The target is a VOC domain-containing protein from Actinomycetota: MTGRVVHFEVPFDDADRAKAFYQEAFGWKVEEFPGMDYTIVSSGPTSDQGPTESGYINGGMAPRDAERAFKAPVIVIDVESIDDALKKIGELGGKTAVEKQPVADMGFAAYFTDPEGNVMGLWETAKS

The starting binder is a nanobody, numbered sequentially along its chain: DVQLVESGGGLVHPGGSLRLSCAASGRTSSILASGWFRQAPGKDREFVAAINWGGGKTYYADSVQGRFTISRDNDKNSVYLQMNSLKPEDTAVYYCAAFAPLPGSSSYGFHIYWGRGTQVTVSS

Co-folded model of the target and the binder:
Amino acid sequence: MTGRVVHFEVPFDDADRAKAFYQEAFGWKVEEFPGMDYTIVSSGPTSDQGPTESGYINGGMAPRDAERAFKAPVIVIDVESIDDALKKIGELGGKTAVEKQPVADMGFAAYFTDPEGNVMGLWETAKS
Amino acid sequence: DVQLVESGGGLVHPGGSLRLSCAASGRTSSILASGWFRQAPGKDREFVAAINWGGGKTYYADSVQGRFTISRDNDKNSVYLQMNSLKPEDTAVYYCAAFAPLPGSSSYGFHIYWGRGTQVTVSS
């Protein structure tokens, strides 16, 4: 169940420029909601339940944020427990970049730096 | 999963007022923000107003600032748009929208849920 890439995030400095680029280059569906600093990206057919075809992953775009180590594109990996994953990551030479944070009542996110210096995301679905 | 139903549209003279309502059902506890968009004939759908559920901060398009007020009633899972000093240029179908995380086991991601829309017509 775990270890899957479930999401990607692309930073931008200019939201309109980023939207136009990915729409024109790859046909991404890009949806904005003013007041939310998060832009929704669908890379293929999508329903209100997520991607409807195998082989693609949806993502988001958001302002670049050095304080959160969000300076380059990030892939997000699904785990059973962020706490356990961060512990194992530390043992393997990685570091926590952004501590575990709740995302509404749906789950938790965190970010880490791998030994190569790449920042990656973690997702843990909340238990109901 | 999240279902939105608008009401309160109608015909009104310039300078009049209307109050739109949007009732949310389903996975309402997951909603992070709600808002209103509108689409006039021959034009793209445009942002009108939004409210964040966490802190209640509100956002307005320049064209409606000072005339429209968005508000929320958590007990009724409802969002309202009070529209005052209405102008013919406000004529459009008004859509309720909600920004929420995707449900289920593939649940990292977000979606914008849309209502069916309610017609507002401002004419003399």

All structures here, and the binding outcomes drawn from them, are computed rather than measured.

## Candidate 1: positions 29 and 59

Mutating the binder's serine 29 to glutamate (CDR1) and tyrosine 59 to threonine (CDR2) leaves predicted binding essentially unchanged. Ser29 hydrogen-bonds to target Asp105, whereas Glu29 puts a like charge beside it. Position 59 shifts its packing from target Gly35 to Pro34. The contacts do not explain why the apparent repulsion is tolerated. The starting nanobody remains the parent sequence, which is replaced only when a candidate outperforms it.

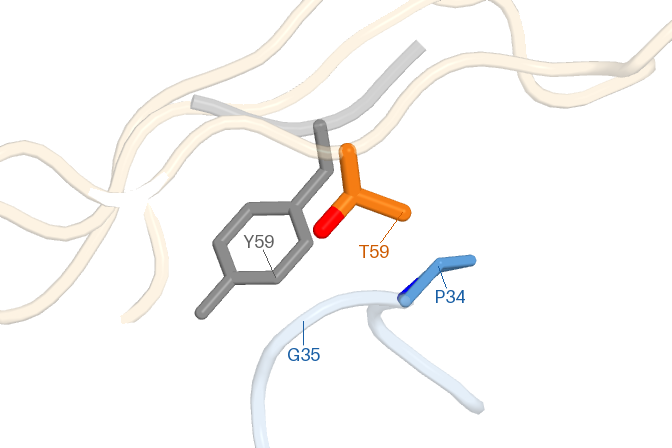
Tyrosine 59 to threonine near target Pro34 and Gly35, with the old side chain gray, the new one orange and target residues blue. Only one of the repeated predictions is pictured each time, with dashes for its possible hydrogen bonds; the description keeps to bonds found in a majority of the models.

## Candidate 2: positions 99 and 110

In CDR3, phenylalanine 99 to leucine with phenylalanine 110 to tyrosine gives a large predicted loss. Phe99 lies against target Phe33, Met36, Tyr38 and Ile40, a largely hydrophobic patch, and the smaller leucine reaches only Phe33 and Met36. Tyr110 keeps target Tyr38 and Ile40 but loses Val103. Poorer filling of the patch is a plausible cause, though this pair cannot separate the two mutations.

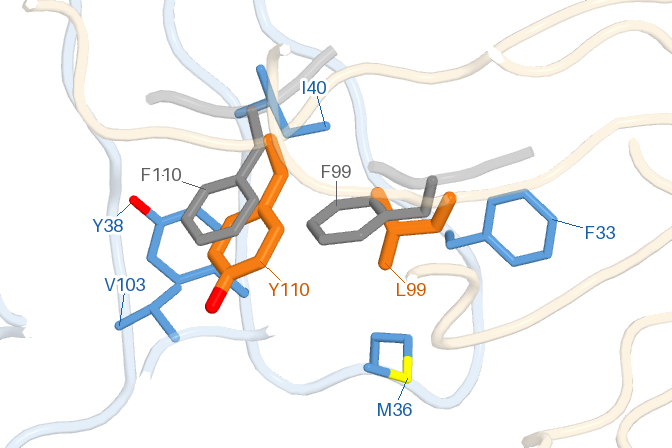
Phenylalanine 99 to leucine and phenylalanine 110 to tyrosine, with target Phe33, Met36, Tyr38, Ile40 and Val103.

## Candidate 3: positions 30 and 52

Serine 30 to tyrosine (CDR1) with asparagine 52 to leucine (CDR2) underperforms in silico. Tyr30 rests against target Asp105 and Met106 but lacks the serine's hydrogen bond to Asp105. Leu52 packs against target Gly35, which the asparagine only grazes. The added packing may not repay the lost polar contact.

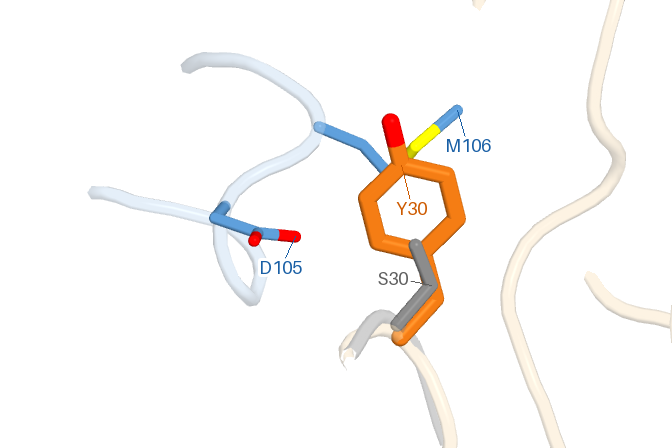
Serine 30 to tyrosine beside target Asp105 and Met106.

## Candidate 4: position 30

Serine 30 to lysine is predicted to destabilize the complex. The lysine forms a salt bridge with target Asp105, but the hydrogen bonds from binder Ser29 and Ser30 to that residue disappear. This loop aspartate seems better served by small hydroxyl groups than by a long, flexible side chain, even one of opposite charge.

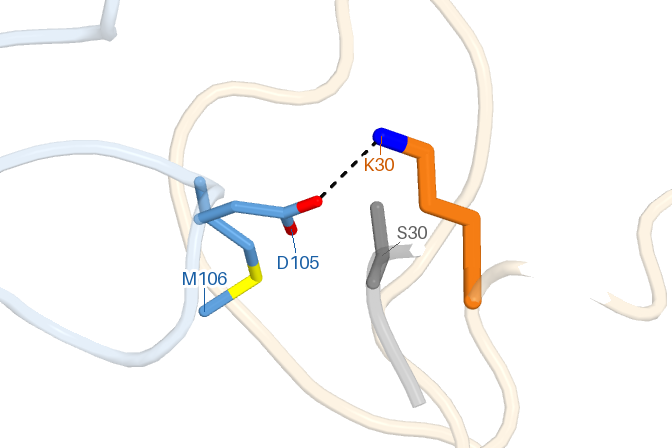
Serine 30 to lysine beside target Asp105 and Met106.

## Candidate 5: position 107

With serine 107 to glycine in CDR3, predicted binding is improved. The serine only brushes target Trp123 and Thr125, and the glycine only Trp123. Elsewhere, binder Ser106 gains packing against target Gln49, while binder Phe99 loses target Tyr38. Glycine's backbone freedom may let the loop settle more favorably. Gly107 enters the parent sequence.

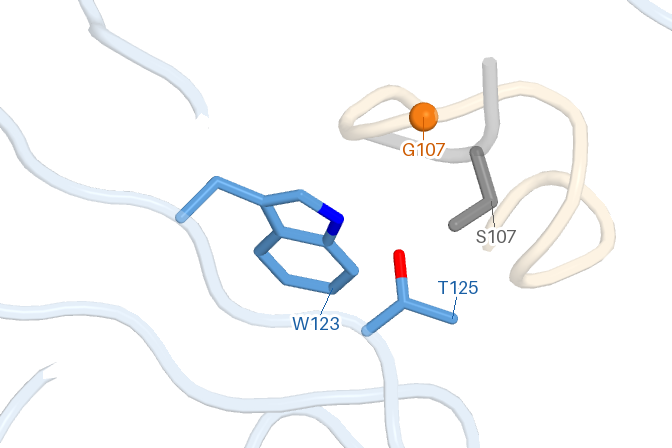
Serine 107 to glycine near target Trp123 and Thr125.

## Candidate 6: position 113

Tyrosine 113 to aspartate, at the end of CDR3, is predicted to be damaging. The tyrosine lies against target Asp48 and hydrogen-bonds to its backbone, while the aspartate makes no lasting contact. Binder Leu102 also loses target Gln49 and Gly50. A short, negative side chain is probably a poor partner for this acidic stretch of loop.

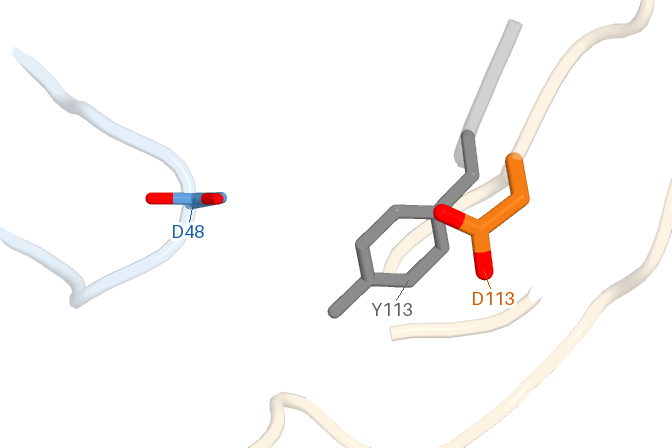
Tyrosine 113 to aspartate near target Asp48.

## Candidate 7: positions 104 and 110

Glycine 104 to histidine with phenylalanine 110 to glutamine, both in CDR3, sharply reduces predicted binding. The glycine's backbone hydrogen bond to target Thr125 is lost, and the histidine merely skims target Asp48 and Gln49. Gln110 still meets target Tyr38 and Ile40, though not Val103, and offers a polar amide in place of a ring. Either mutation could be responsible.

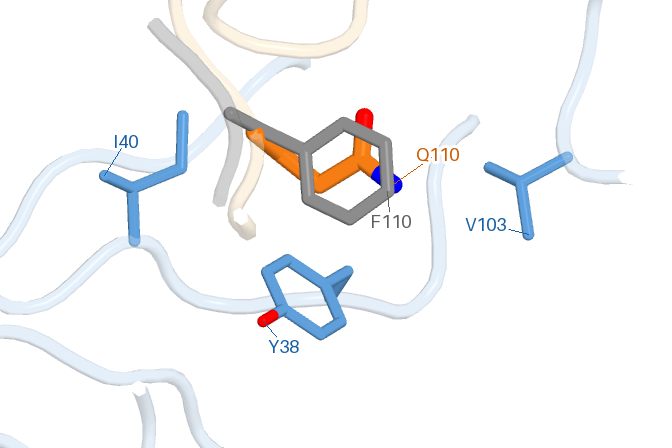
Phenylalanine 110 to glutamine among target Tyr38, Ile40 and Val103.

## Candidate 8: positions 59 and 110

Tyrosine 59 to histidine with phenylalanine 110 to leucine underperforms by a wide margin in silico. His59 preserves the contact with target Gly35, and Leu110 keeps target Tyr38 and Ile40 without Val103. As with glutamine, the ring at 110 is gone, suggesting that hydrophobicity alone is not enough there, although neither candidate isolates that position.

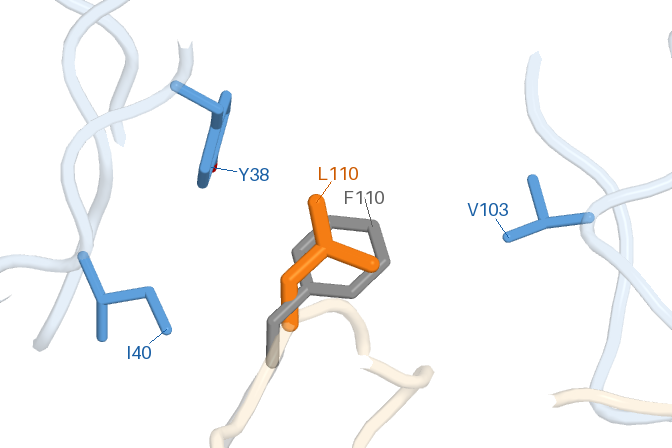
Phenylalanine 110 to leucine among target Tyr38, Ile40 and Val103.

## Candidate 9: positions 105 and 108

The CDR3 pair serine 105 to isoleucine and tyrosine 108 to phenylalanine is predicted to destabilize the complex severely. Tyr108 sits among target His7, Val76, Val103 and Trp123 and hydrogen-bonds to Glu9. Phenylalanine, lacking the hydroxyl, loses that bond and trades target Val103 and Trp123 for packing against Glu9 and Tyr111. Ile105 grazes target Val6 and Trp123, where the serine has no steady contact. The hydroxyl may anchor the ring, but the isoleucine could also contribute to the loss.

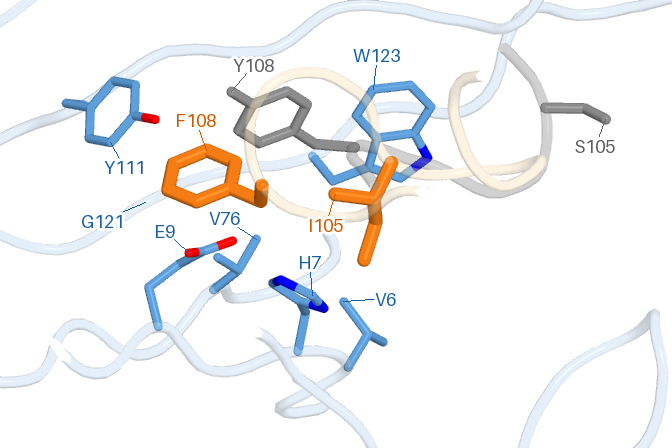
Tyrosine 108 to phenylalanine and serine 105 to isoleucine, with the old binder overlaid on the new pose, near target Val6, His7, Glu9, Val76, Tyr111 and Trp123.

## Candidate 10: positions 32 and 34

Leucine 32 to threonine with serine 34 to valine, both in CDR1, brings a predicted loss. Position 32 still contacts target Met36, and position 34 stays at the fringe of target Phe33, but binder Ala97 loses its contact with Phe33. The shorter, more polar threonine may be a weaker match for methionine.

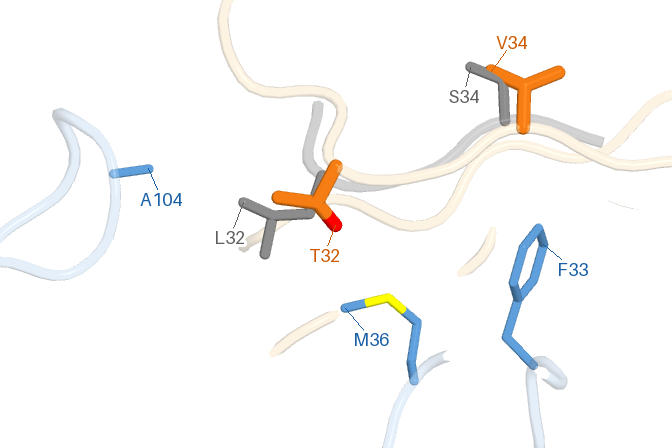
Leucine 32 to threonine and serine 34 to valine, with target Phe33, Met36 and Ala104.

## Candidate 11: positions 32 and 105

After leucine 32 to isoleucine and serine 105 to isoleucine, predicted binding is greatly reduced. Ile32 retains target Met36, and Ile105 gains a backbone hydrogen bond to target Arg4. However, binder Asp1, Leu102 and Ser106 each lose an interaction with target Gln49. Both candidates carrying Ile105 fare poorly, so a branched side chain there may distort CDR3, though it is not tested alone.

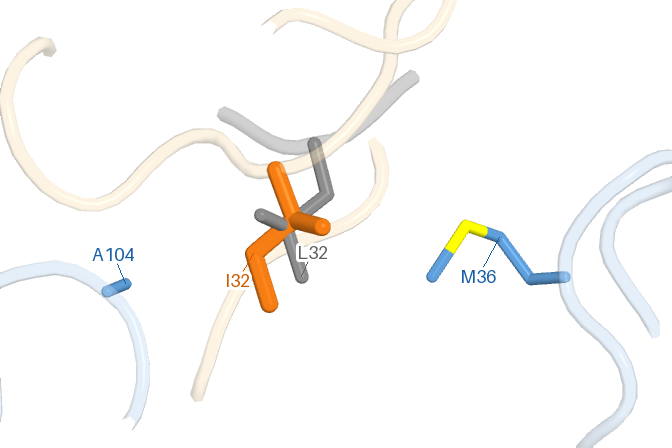
Leucine 32 to isoleucine near target Met36 and Ala104.

## Candidate 12: position 99

Phenylalanine 99 to tyrosine is predicted to be tolerated, with no clear gain. The ring keeps target Phe33, Met36 and Ile40 and adds a hydrogen bond to the Tyr38 backbone. Binder Tyr113 meanwhile loses its bond to the backbone of target Asp48, perhaps offsetting the new one. The parent sequence keeps Phe99.

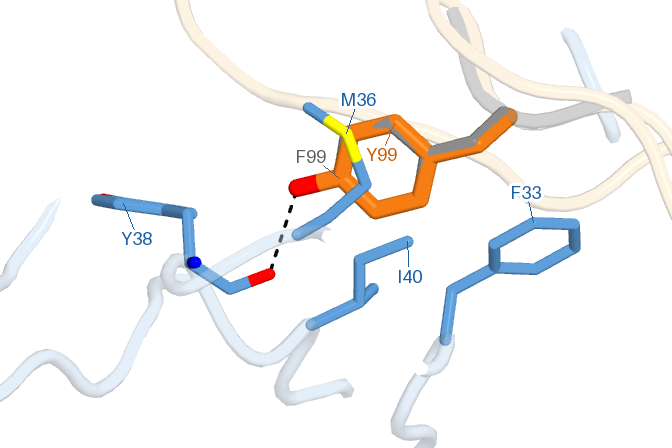
Phenylalanine 99 to tyrosine among target Phe33, Met36, Tyr38 and Ile40.

## Candidate 13: position 111

Histidine 111 to tyrosine in CDR3 leaves predicted binding about the same. The larger ring extends its packing from target Asp48 to Ser47 as well. Binder Asp1, Leu102 and Tyr113 lose interactions with that same loop, which may cancel the benefit. The mutation is not adopted here.

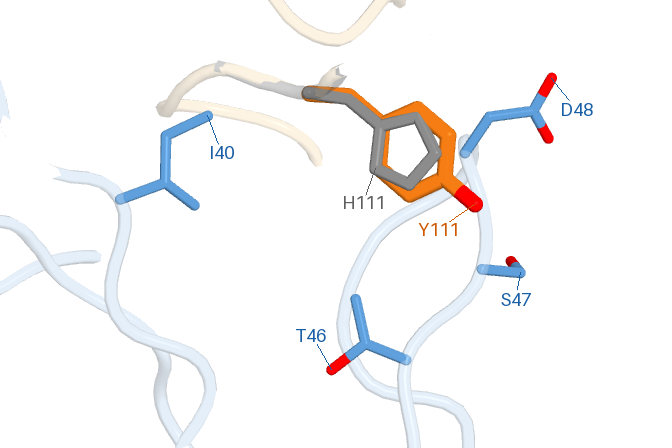
Histidine 111 to tyrosine near target Ile40, Thr46, Ser47 and Asp48.

## Candidate 14: positions 29 and 106

Serine 29 to glycine (CDR1) with serine 106 to aspartate (CDR3) reduces predicted binding. Gly29 gives up the hydrogen bond to target Asp105. Asp106 forms a salt bridge with target Arg4 but abandons the serine's packing against target Gln49 and its bond to that backbone. Again, a new charge pair apparently fails to compensate for what the serines provide.

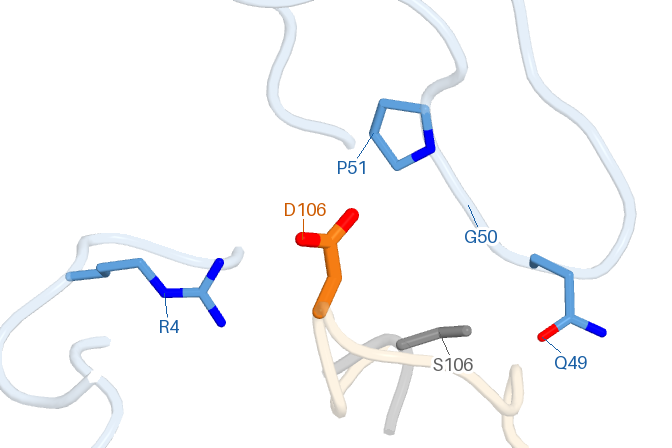
Serine 106 to aspartate with target Arg4, Gln49, Gly50 and Pro51.

## Candidate 15: positions 103 and 111

Proline 103 to alanine with histidine 111 to tyrosine, both in CDR3, is predicted to stabilize the complex. Pro103 rests against target Gln49, whereas Ala103 packs against target Asp48 and forms a backbone-to-backbone hydrogen bond with it. Tyr111 again covers target Ser47 and Asp48, and binder Asp1 and Tyr113 gain hydrogen bonds to Asp48.

Because Tyr111 alone is neutral, the gain probably comes from Ala103 or from the combination. Replacing proline frees a backbone NH and loosens the chain, which may let the two loops pair. Both mutations join the parent sequence.

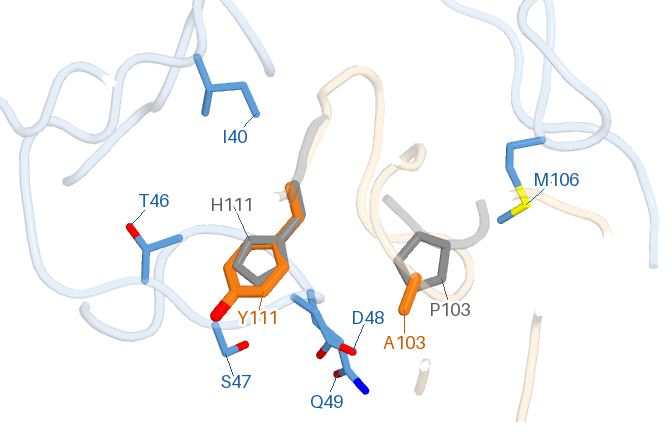
Proline 103 to alanine and histidine 111 to tyrosine, with target Ile40, Thr46, Ser47, Asp48, Gln49 and Met106.

## Candidate 16: position 108

Tyrosine 108 to serine is predicted to be highly damaging. Serine keeps the backbone hydrogen bond to target His7 and a contact with Trp123. It loses the bond to target Glu9 and the packing against His7, Val76 and Val103. This single mutation marks Tyr108 as a likely anchor, with a ring to fill the site and a hydroxyl to reach the carboxylate.

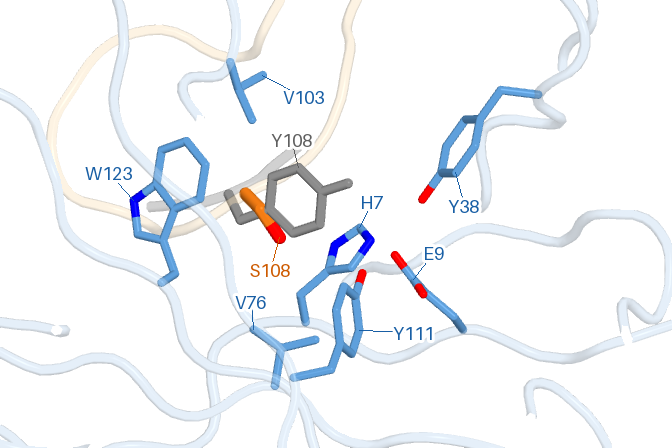
Tyrosine 108 to serine among target His7, Glu9, Tyr38, Val76, Val103, Tyr111 and Trp123.

## Candidate 17: position 99

Phenylalanine 99 to leucine, now on its own, underperforms in silico. Leucine holds target Phe33 and Met36 but falls short of Ile40. Binder Leu32 and Ala33 lose target Met36, and binder Tyr108 loses its bond to target Glu9. Since tyrosine is tolerated at 99, this patch appears to need the reach of an aromatic ring.

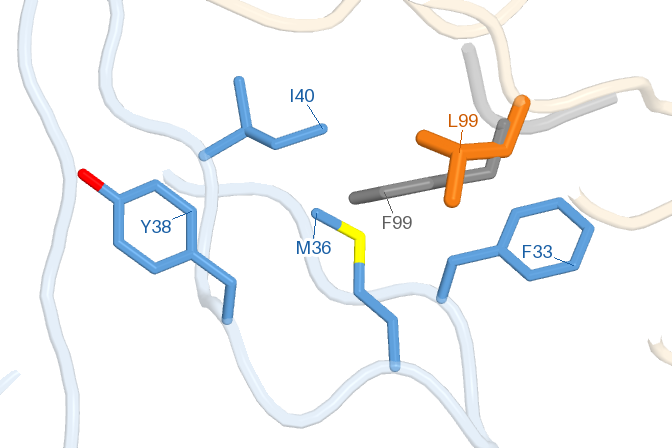
Phenylalanine 99 to leucine among target Phe33, Met36, Tyr38 and Ile40.

## Candidate 18: positions 55 and 110

Glycine 55 to serine (CDR2) with phenylalanine 110 to tyrosine yields a predicted gain. Neither residue at 55 makes steady contact with the target. Tyr110 keeps a ring against target Tyr38 and Ile40 and exchanges Val103 for Met106. That makes it the likelier contributor, though an indirect effect of Ser55 remains possible. The loss in candidate 2 may therefore reflect Leu99 or that particular combination. Both new mutations are kept.

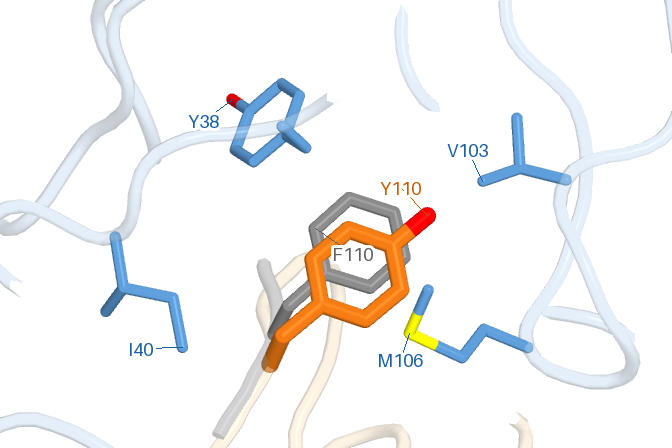
Phenylalanine 110 to tyrosine among target Tyr38, Ile40, Val103 and Met106.

## What the predictions favor

The best design carries Ser55, Ala103, Gly107, Tyr110 and Tyr111, and far outperforms the starting nanobody in silico: DVQLVESGGGLVHPGGSLRLSCAASGRTSSILASGWFRQAPGKDREFVAAINWGSGKTYYADSVQGRFTISRDNDKNSVYLQMNSLKPEDTAVYYCAAFAPLAGSSGYGYYIYWGRGTQVTVSS

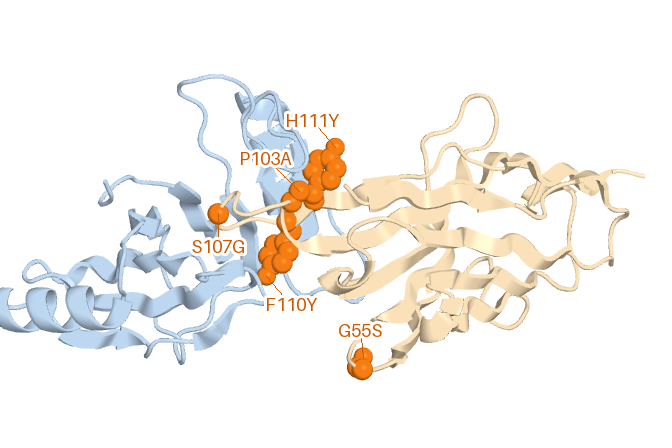
The whole final complex, with the target pale blue, the binder pale orange and side chains that differ from the start as orange spheres.

The predictions favor an interface carried by aromatic residues in CDR3. Binder position 108 prefers tyrosine, which packs among target His7, Val103 and Trp123 and bonds to Glu9. Positions 99 and 110 prefer phenylalanine or tyrosine, together covering target Phe33, Met36, Tyr38 and Ile40.

Along the target loop from Ser47 to Gly50, the models favor binder Tyr113, and Ala103 paired with Tyr111. They also prefer glycine at binder position 107 and a small hydrogen-bonding serine at 30, facing target Asp105.

The clearest things to avoid in the binder are removing the rings at 99, 108 or 113 and placing lysine at 30. Paired mutations also argue, less directly, against nonaromatic residues at 110, isoleucine at 105 and beta-branched residues at 32. In these predictions, a new salt bridge does not pay when existing hydrogen bonds are lost along the way.